The binder covered a mostly helical surface of a putative ADA regulatory protein from Lactobacillales, together with adjoining loops, where nonpolar side chains lay among serine, glutamine and lysine residues. All structures and binding effects described here were predicted by computation, and none was measured in a laboratory.

Target sequence: MSNHVWVTEIDYVLNQHYAENITLDELAARVHGSKSHLRHVYKAQTGITPQQKLVTIRLSHAEHQLTNSSHSVAQIGRAVGIPNTAYFIKLFKKHYGVSPLQYRLAN

Starting design, an 85-residue minibinder: NRLERVREKIQEFLAEDPELREQFKNIQESALVELLAEALVFGGSEEEQDEQIVETFIYVYEKKSGVDEEEAERLRERLREILAQ

Predicted structure:
């Protein structure tokens, strides 16, 4: 499988299943490779690990829900696959520079 | 209880004039609960938690066009004062 096809397949899986507990084993099985090789190839091609990409996808969906729903911050964290609310709040702020509530209230 | 005290102080702040109520109209009961929850995540002391609450109000204020730094600082000082009561 070429490196471009690996990245495309991994991105597809991450985008379809971002709210689930996706393991590196599951990703490696999808592309018929080792976990170590998968991480190296994905990072070499995209600049980030598959796990970093997953976080980015999850937070992007949380961002959308903050402005397009009335769900609580806790409900949104659970819905995007980050069920620990304190961790979700910290991770969102680290990624976007503002808390989930600040983001919602300003938009 | 902490939530009730914060709610009372924020209601006092918003009652000071109709313009404040309009500026912060998107802050309602559920937002107050979440506001305190986030303050607990980022602040260990009540003073640090109050600062997180103040920073959220100022963030919302600063996202509006046409406001100045002097007004923002006045609001920050007022919020600090009322939360410290």
């Amino acid at each position: 499988m070429s490196n471009h096809v690996w990245v495309t397949e991994i991105d597809y899986v991450l985008n379809q299943h971002y709210a689930e507990n996706i393991t590196l084993d599951e990703l490696a099985a999808r592309v018929h490779g080792s976990k170590s090789h998968l991480r190296h190839v994905y990072k070499a091609q995209t600049g980030i690990t598959p796990q970093q990409k997953l976080v980015t996808i999850r937070l992007s969906h949380a961002e959308h829900q903050l402005t397009n729903s009335s769900h609580s911050v806790a409900q949104i964290g659970r819905a995007v696959g980050i069920p620990n609310t304190a961790y979700f709040i910290k991770l969102f702020k680290k990624h976007y520079g503002v808390s989930p509530l600040q983001y919602r209230l300003a938009n | 209880n902490r939530l009730e005290r914060v709610r009372e102080k924020i209601q006092e702040f918003l009652a000071e004039d109709p313009e404040l109520r309009e500026q912060f109209k998107n802050i309602q009961e559920s937002a107050l609960v979440e506001l305190l929850a986030e303050a607990l995540v980022f602040g260990g002391s009540e003073e640090e938690q109050d600062e997180q609450i103040v920073e959220t109000f100022i963030y919302v204020y600063e996202k509006k066009s046409g406001v100045d730094e002097e007004e923002a600082e006045r609001l920050r000082e007022r919020l600090r004062e009322i939360l410290a009561q």

Each step tested one binder mutation against the best design so far.

## Step 1: T56->Y

T56, in binder helix 4, lay against target Q102 and hydrogen-bonded to it. Compared with the starting design, T56->Y was predicted to bind far more weakly and was discarded. The variant could not be placed reliably on the target. The large ring probably could not reproduce threonine's short-range hydrogen bond.

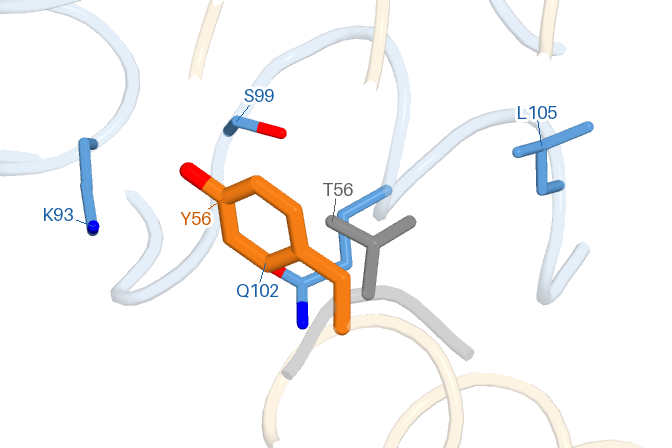
T56->Y near target K93, S99, Q102 and L105, with the old side chain in gray, the new one in orange and target residues in blue. Dashes in these pictures mark polar contacts in a single prediction; the discussion ignores those that don't recur across predictions.

## Step 2: V41->D

V41, in binder helix 3, rested against target A86, I89 and K90. V41->D appeared highly detrimental to predicted binding and was dropped. No dependable binding arrangement emerged. Despite the nearby lysine, this patch probably required a nonpolar partner, and burying a carboxylate is costly.

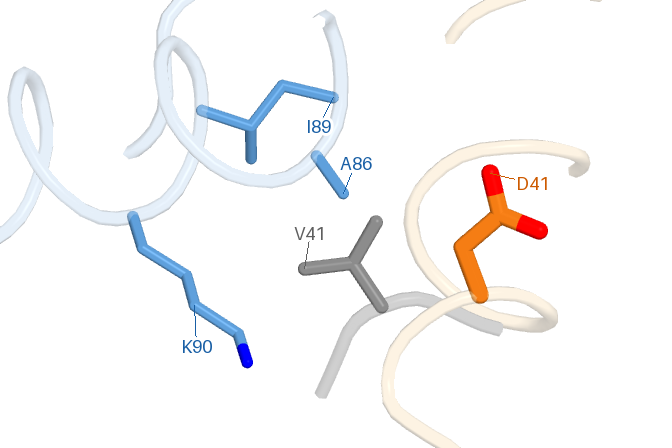
V41->D beside target A86, I89 and K90, with the variant overlaid on the earlier design's pose.

## Step 3: N26->M

The binder loop residue N26 formed a hydrogen bond with the backbone of target L105. With N26->M, binding was expected to stay level, and asparagine was retained. Methionine replaced the hydrogen bond with nonpolar contact to L105, suggesting an even exchange or a position of little weight.

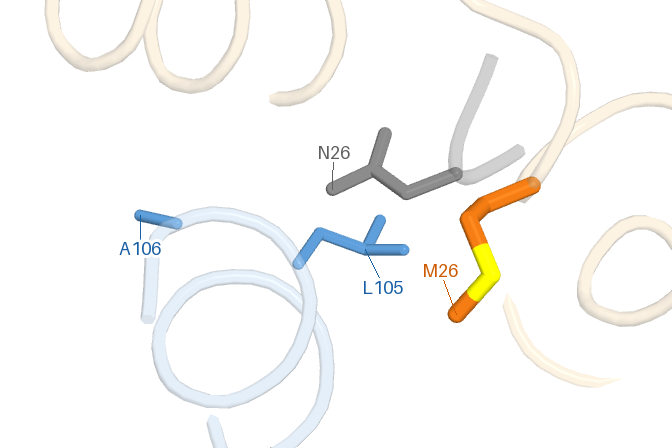
N26->M near target L105 and A106.

## Step 4: E34->N

E34, in binder helix 3, contacted target S72, V73 and L101 and hydrogen-bonded to the V73 backbone. The E34->N variant was predicted to lose much of its affinity and was set aside. Its position on the target was uncertain. Asparagine is both shorter and neutral, so this step alone could not separate reach from charge.

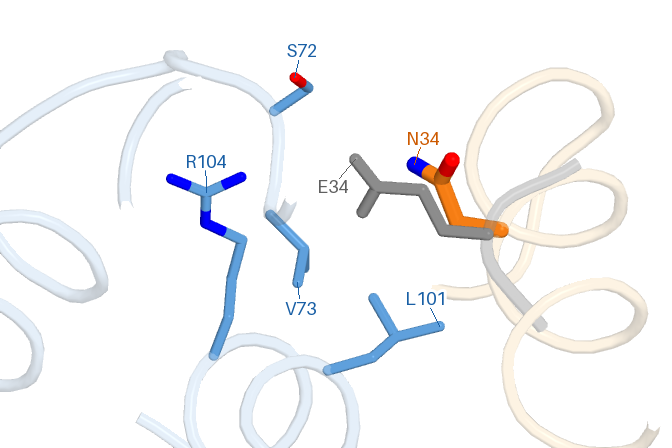
E34->N among target S72, V73, L101 and R104.

## Step 5: A37->L

A37, also in binder helix 3, had no persistent contact with the target. Relative to the best design so far, A37->L gave stronger predicted binding and was carried forward. Leucine reached target I89, which binder E38, V41 and F42 already touched. The longer side chain plausibly enlarged this hydrophobic cluster while remaining well suited to a helix.

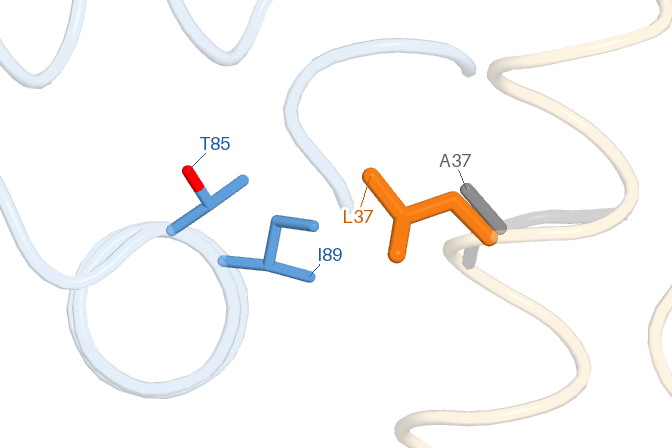
A37->L next to target T85 and I89.

## Step 6: E55->H

E55, in binder helix 4, only grazed target Q102. E55->H appeared inconsequential for predicted binding and was not adopted. Histidine made equally marginal contact with Q102, so the position probably lay too far toward the rim for its charge or shape to matter much.

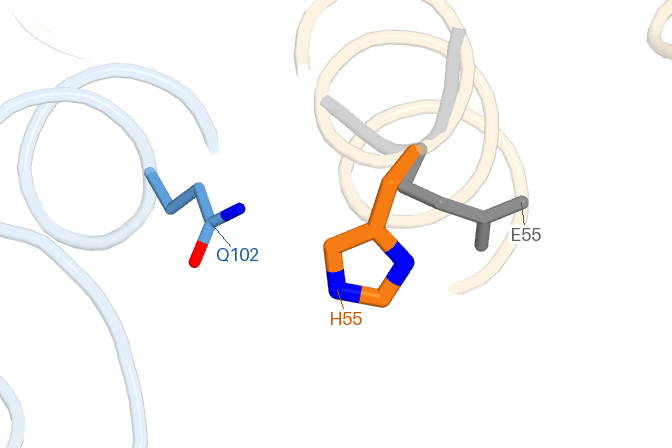
E55->H near target Q102.

## Step 7: E34->R

Binder E34 still lay against target S72, V73 and L101, with its hydrogen bond to the V73 backbone. With E34->R, binding was expected to fall sharply, and the mutation was discarded. Modelling gave no trustworthy complex. Arginine's side chain cannot accept a hydrogen bond from a backbone NH, and its positive charge may have been unfavorable near target R104. Together with step 4, this suggested a need for an acidic residue.

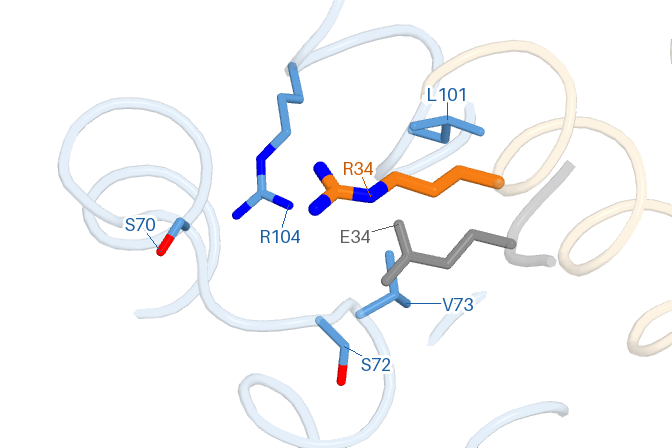
E34->R among target S70, S72, V73, L101 and R104.

## Step 8: Y59->H

Y59, in binder helix 4, lay across target V98, Q102 and A106. The Y59->H variant was predicted to keep about the same affinity, so tyrosine stayed. Histidine lost V98, still touched Q102 and A106, and added a hydrogen bond to the Q102 backbone. These changes may have offset each other, or each may have mattered little.

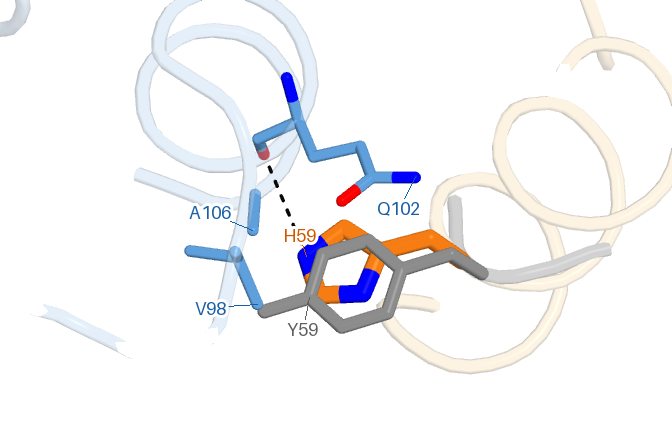
Y59->H beside target V98, Q102 and A106.

## Step 9: Y59->L

The same binder tyrosine, in contact with target V98, Q102 and A106, was next replaced by leucine. In predicted binding, Y59->L and the best design so far were roughly equivalent, and the mutation was not kept. Leucine retained Q102 and A106 but not V98, while binder F42 gained contact with target S99. Neither an aromatic ring nor the V98 contact therefore seemed essential.

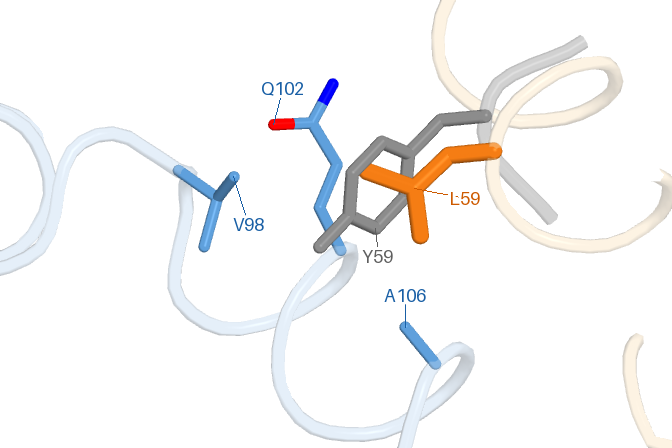
Y59->L beside target V98, Q102 and A106.

## Step 10: V41->A

Binder V41, seated against target A86, I89 and K90, was shortened to alanine. V41->A appeared very damaging to predicted binding and was dropped. Alanine only brushed target T85, A86 and I89. Its neighbors also withdrew: binder L37 lost target I89, and binder F42 lost I89 and K93. Taken with step 2, this implied that valine's nonpolar bulk helped seat this whole stretch of helix 3.

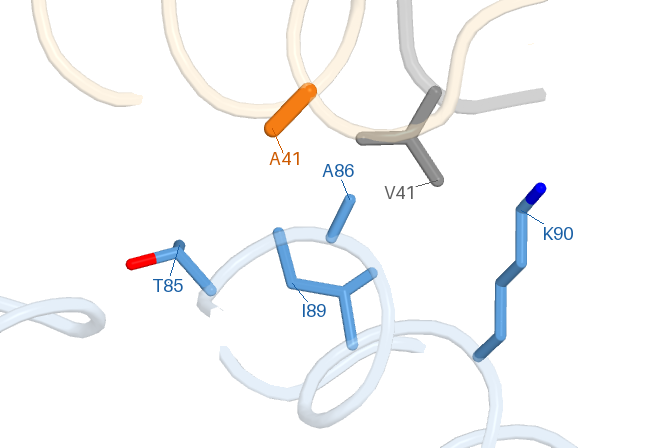
V41->A near target T85, A86, I89 and K90.

## Step 11: N26->Y

In the best design so far, binder N26 made only slight contact with target L105. With N26->Y, binding was expected to remain about level, and the design was left unchanged. Tyrosine settled against L105, as methionine had. Added contact from this loop position again seemed to bring little benefit.

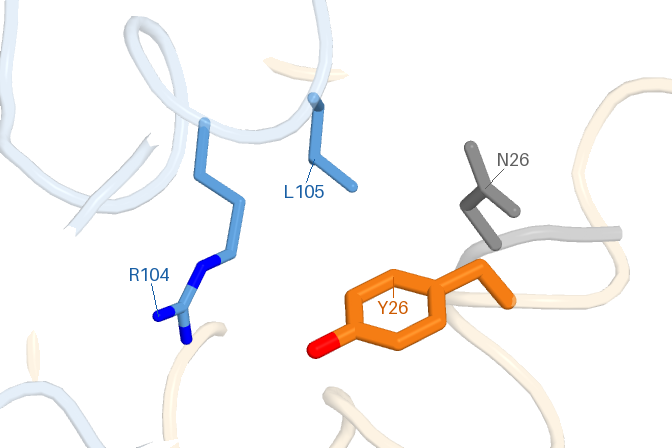
N26->Y near target R104 and L105.

## Step 12: E38->Q

E38, in binder helix 3, lay against target I89 and L101 and hydrogen-bonded to S99 and the L101 backbone. The E38->Q variant was predicted to suffer a large loss of affinity and was discarded. No reliable bound structure was obtained. Glutamine preserves the size but removes the charge and turns an accepting oxygen into a donating NH2 group. The site probably depended on a carboxylate receiving hydrogen bonds from both the serine hydroxyl and the backbone.

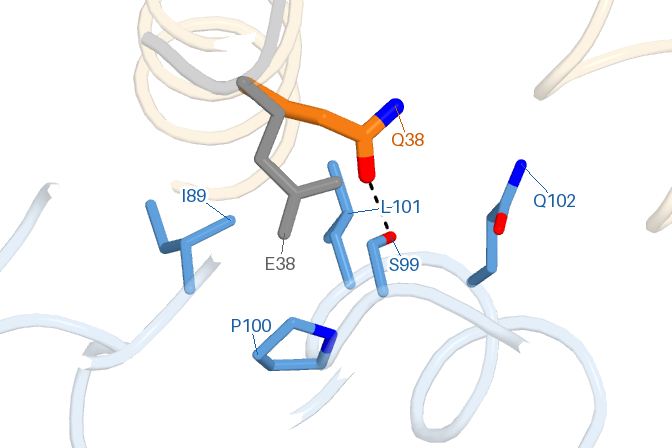
E38->Q among target I89, S99, P100, L101 and Q102.

## Step 13: T56->I

Binder T56, which touched and hydrogen-bonded to target Q102, was replaced by isoleucine. Against the best design so far, T56->I was far weaker in predicted binding and was not adopted. Isoleucine still touched Q102 but formed no hydrogen bond. Since it keeps threonine's branched shape, the missing hydroxyl was a likely cause, although its extra bulk may have contributed. Tyrosine's distant hydroxyl had apparently been no substitute in step 1.

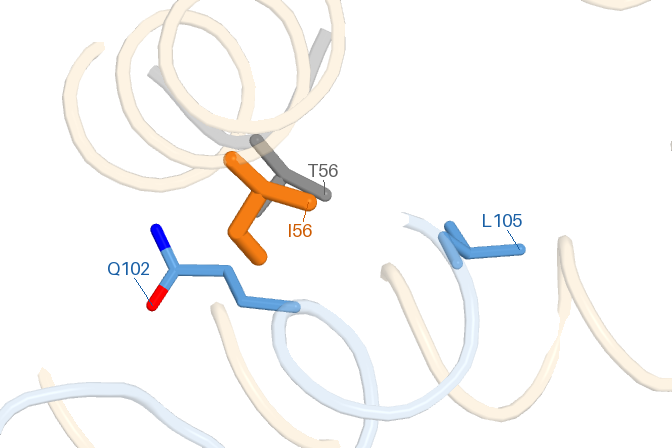
T56->I beside target Q102 and L105.

## Step 14: I27->L

The binder loop residue I27 rested against target L105. I27->L appeared to make little difference to predicted binding, and isoleucine was retained. Leucine preserved the L105 contact, and binder F42 picked up target S99. Either isomer seemed to supply adequate nonpolar surface here.

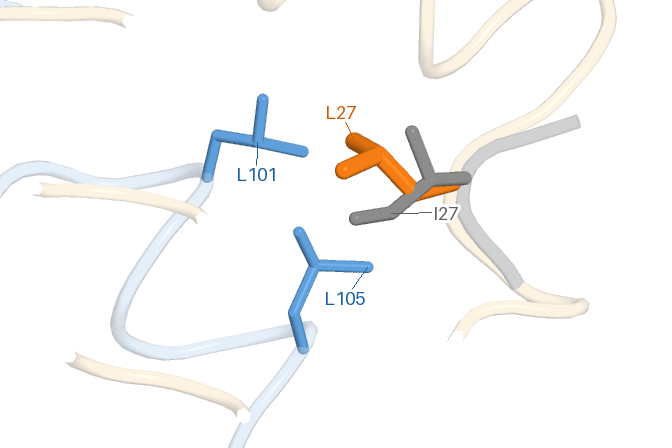
I27->L near target L101 and L105.

## Step 15: E34->D

Binder E34, touching target S72, V73 and L101 and hydrogen-bonded to the V73 backbone, was shortened to aspartate. With E34->D, binding was expected to increase, and the mutation was carried forward alongside A37->L. Aspartate gave up S72 but kept the hydrogen bond and the contacts with V73 and L101. Elsewhere, binder K64 gained contact with target A106.

The shorter side chain may have held the carboxylate in place with less loss of flexibility, though the contacts did not establish this. Asparagine is similar in size, so its result pointed to charge as the requirement, with the caveat that it was tested before A37->L was introduced.

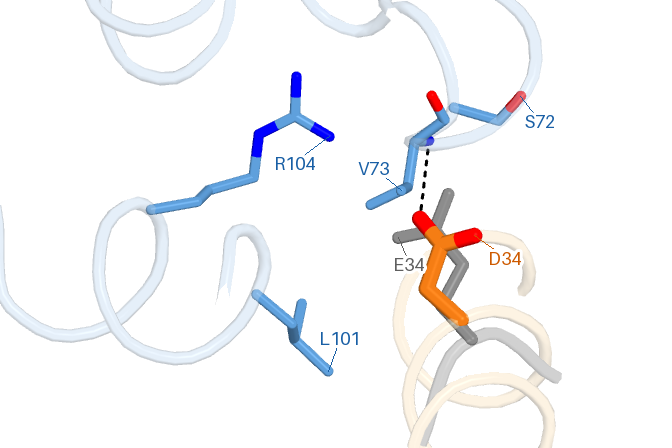
E34->D among target S72, V73, L101 and R104.

## Step 16: E81->A

E81, in binder helix 5, made no lasting contact with the target. The E81->A variant was predicted to retain about the same affinity and was not kept. Alanine likewise stayed clear of the target, as expected for a position outside the interface.

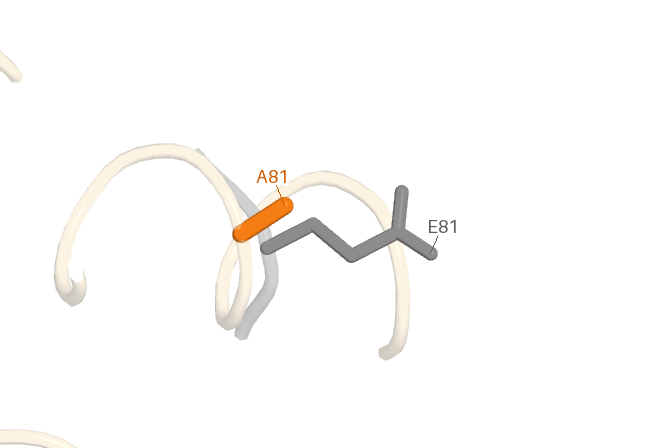
E81->A, with no target residue close enough to be drawn.

## Final design and the target's preferences

The best design overall carried E34->D/A37->L. It was predicted to bind more strongly than the starting design, and its interface was modelled with confidence.

Final sequence: NRLERVREKIQEFLAEDPELREQFKNIQESALVDLLLEALVFGGSEEEQDEQIVETFIYVYEKKSGVDEEEAERLRERLREILAQ

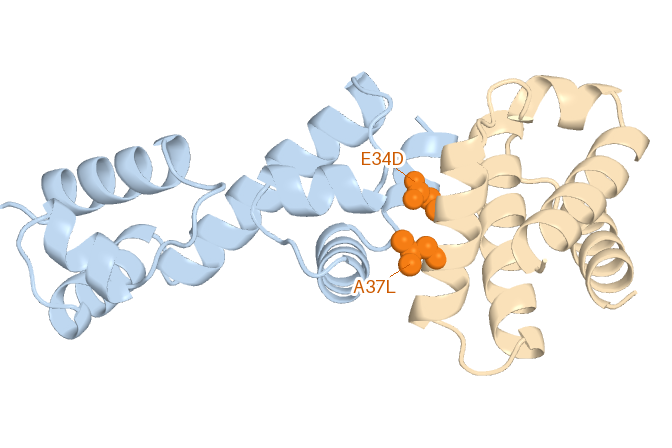
The final complex, with the target in pale blue, the binder in pale orange and the side chains that differ from the start as orange spheres.

The predictions favored an interface carried by binder helix 3, with support from helix 4. Acidic side chains were preferred at two binder positions: aspartate at 34, bonded to the target V73 backbone, and glutamate at 38, bonded to target S99 and the L101 backbone. The patch around target I89 favored nonpolar bulk, supplied by leucine at binder position 37 and valine at 41. In helix 4, the small hydroxyl-bearing threonine at 56 best suited target Q102.

Binder L35, F42, V60, K63 and K64 also touched the target but were never varied, so their requirements remained unknown. Binder positions 26, 27, 55, 59 and 81 tolerated the replacements tried without a clear predicted gain. The predictions argued against neutralizing either key carboxylate, placing a positive charge at 34, shrinking or charging 41, and putting a larger side chain that loses the Q102 hydrogen bond at 56.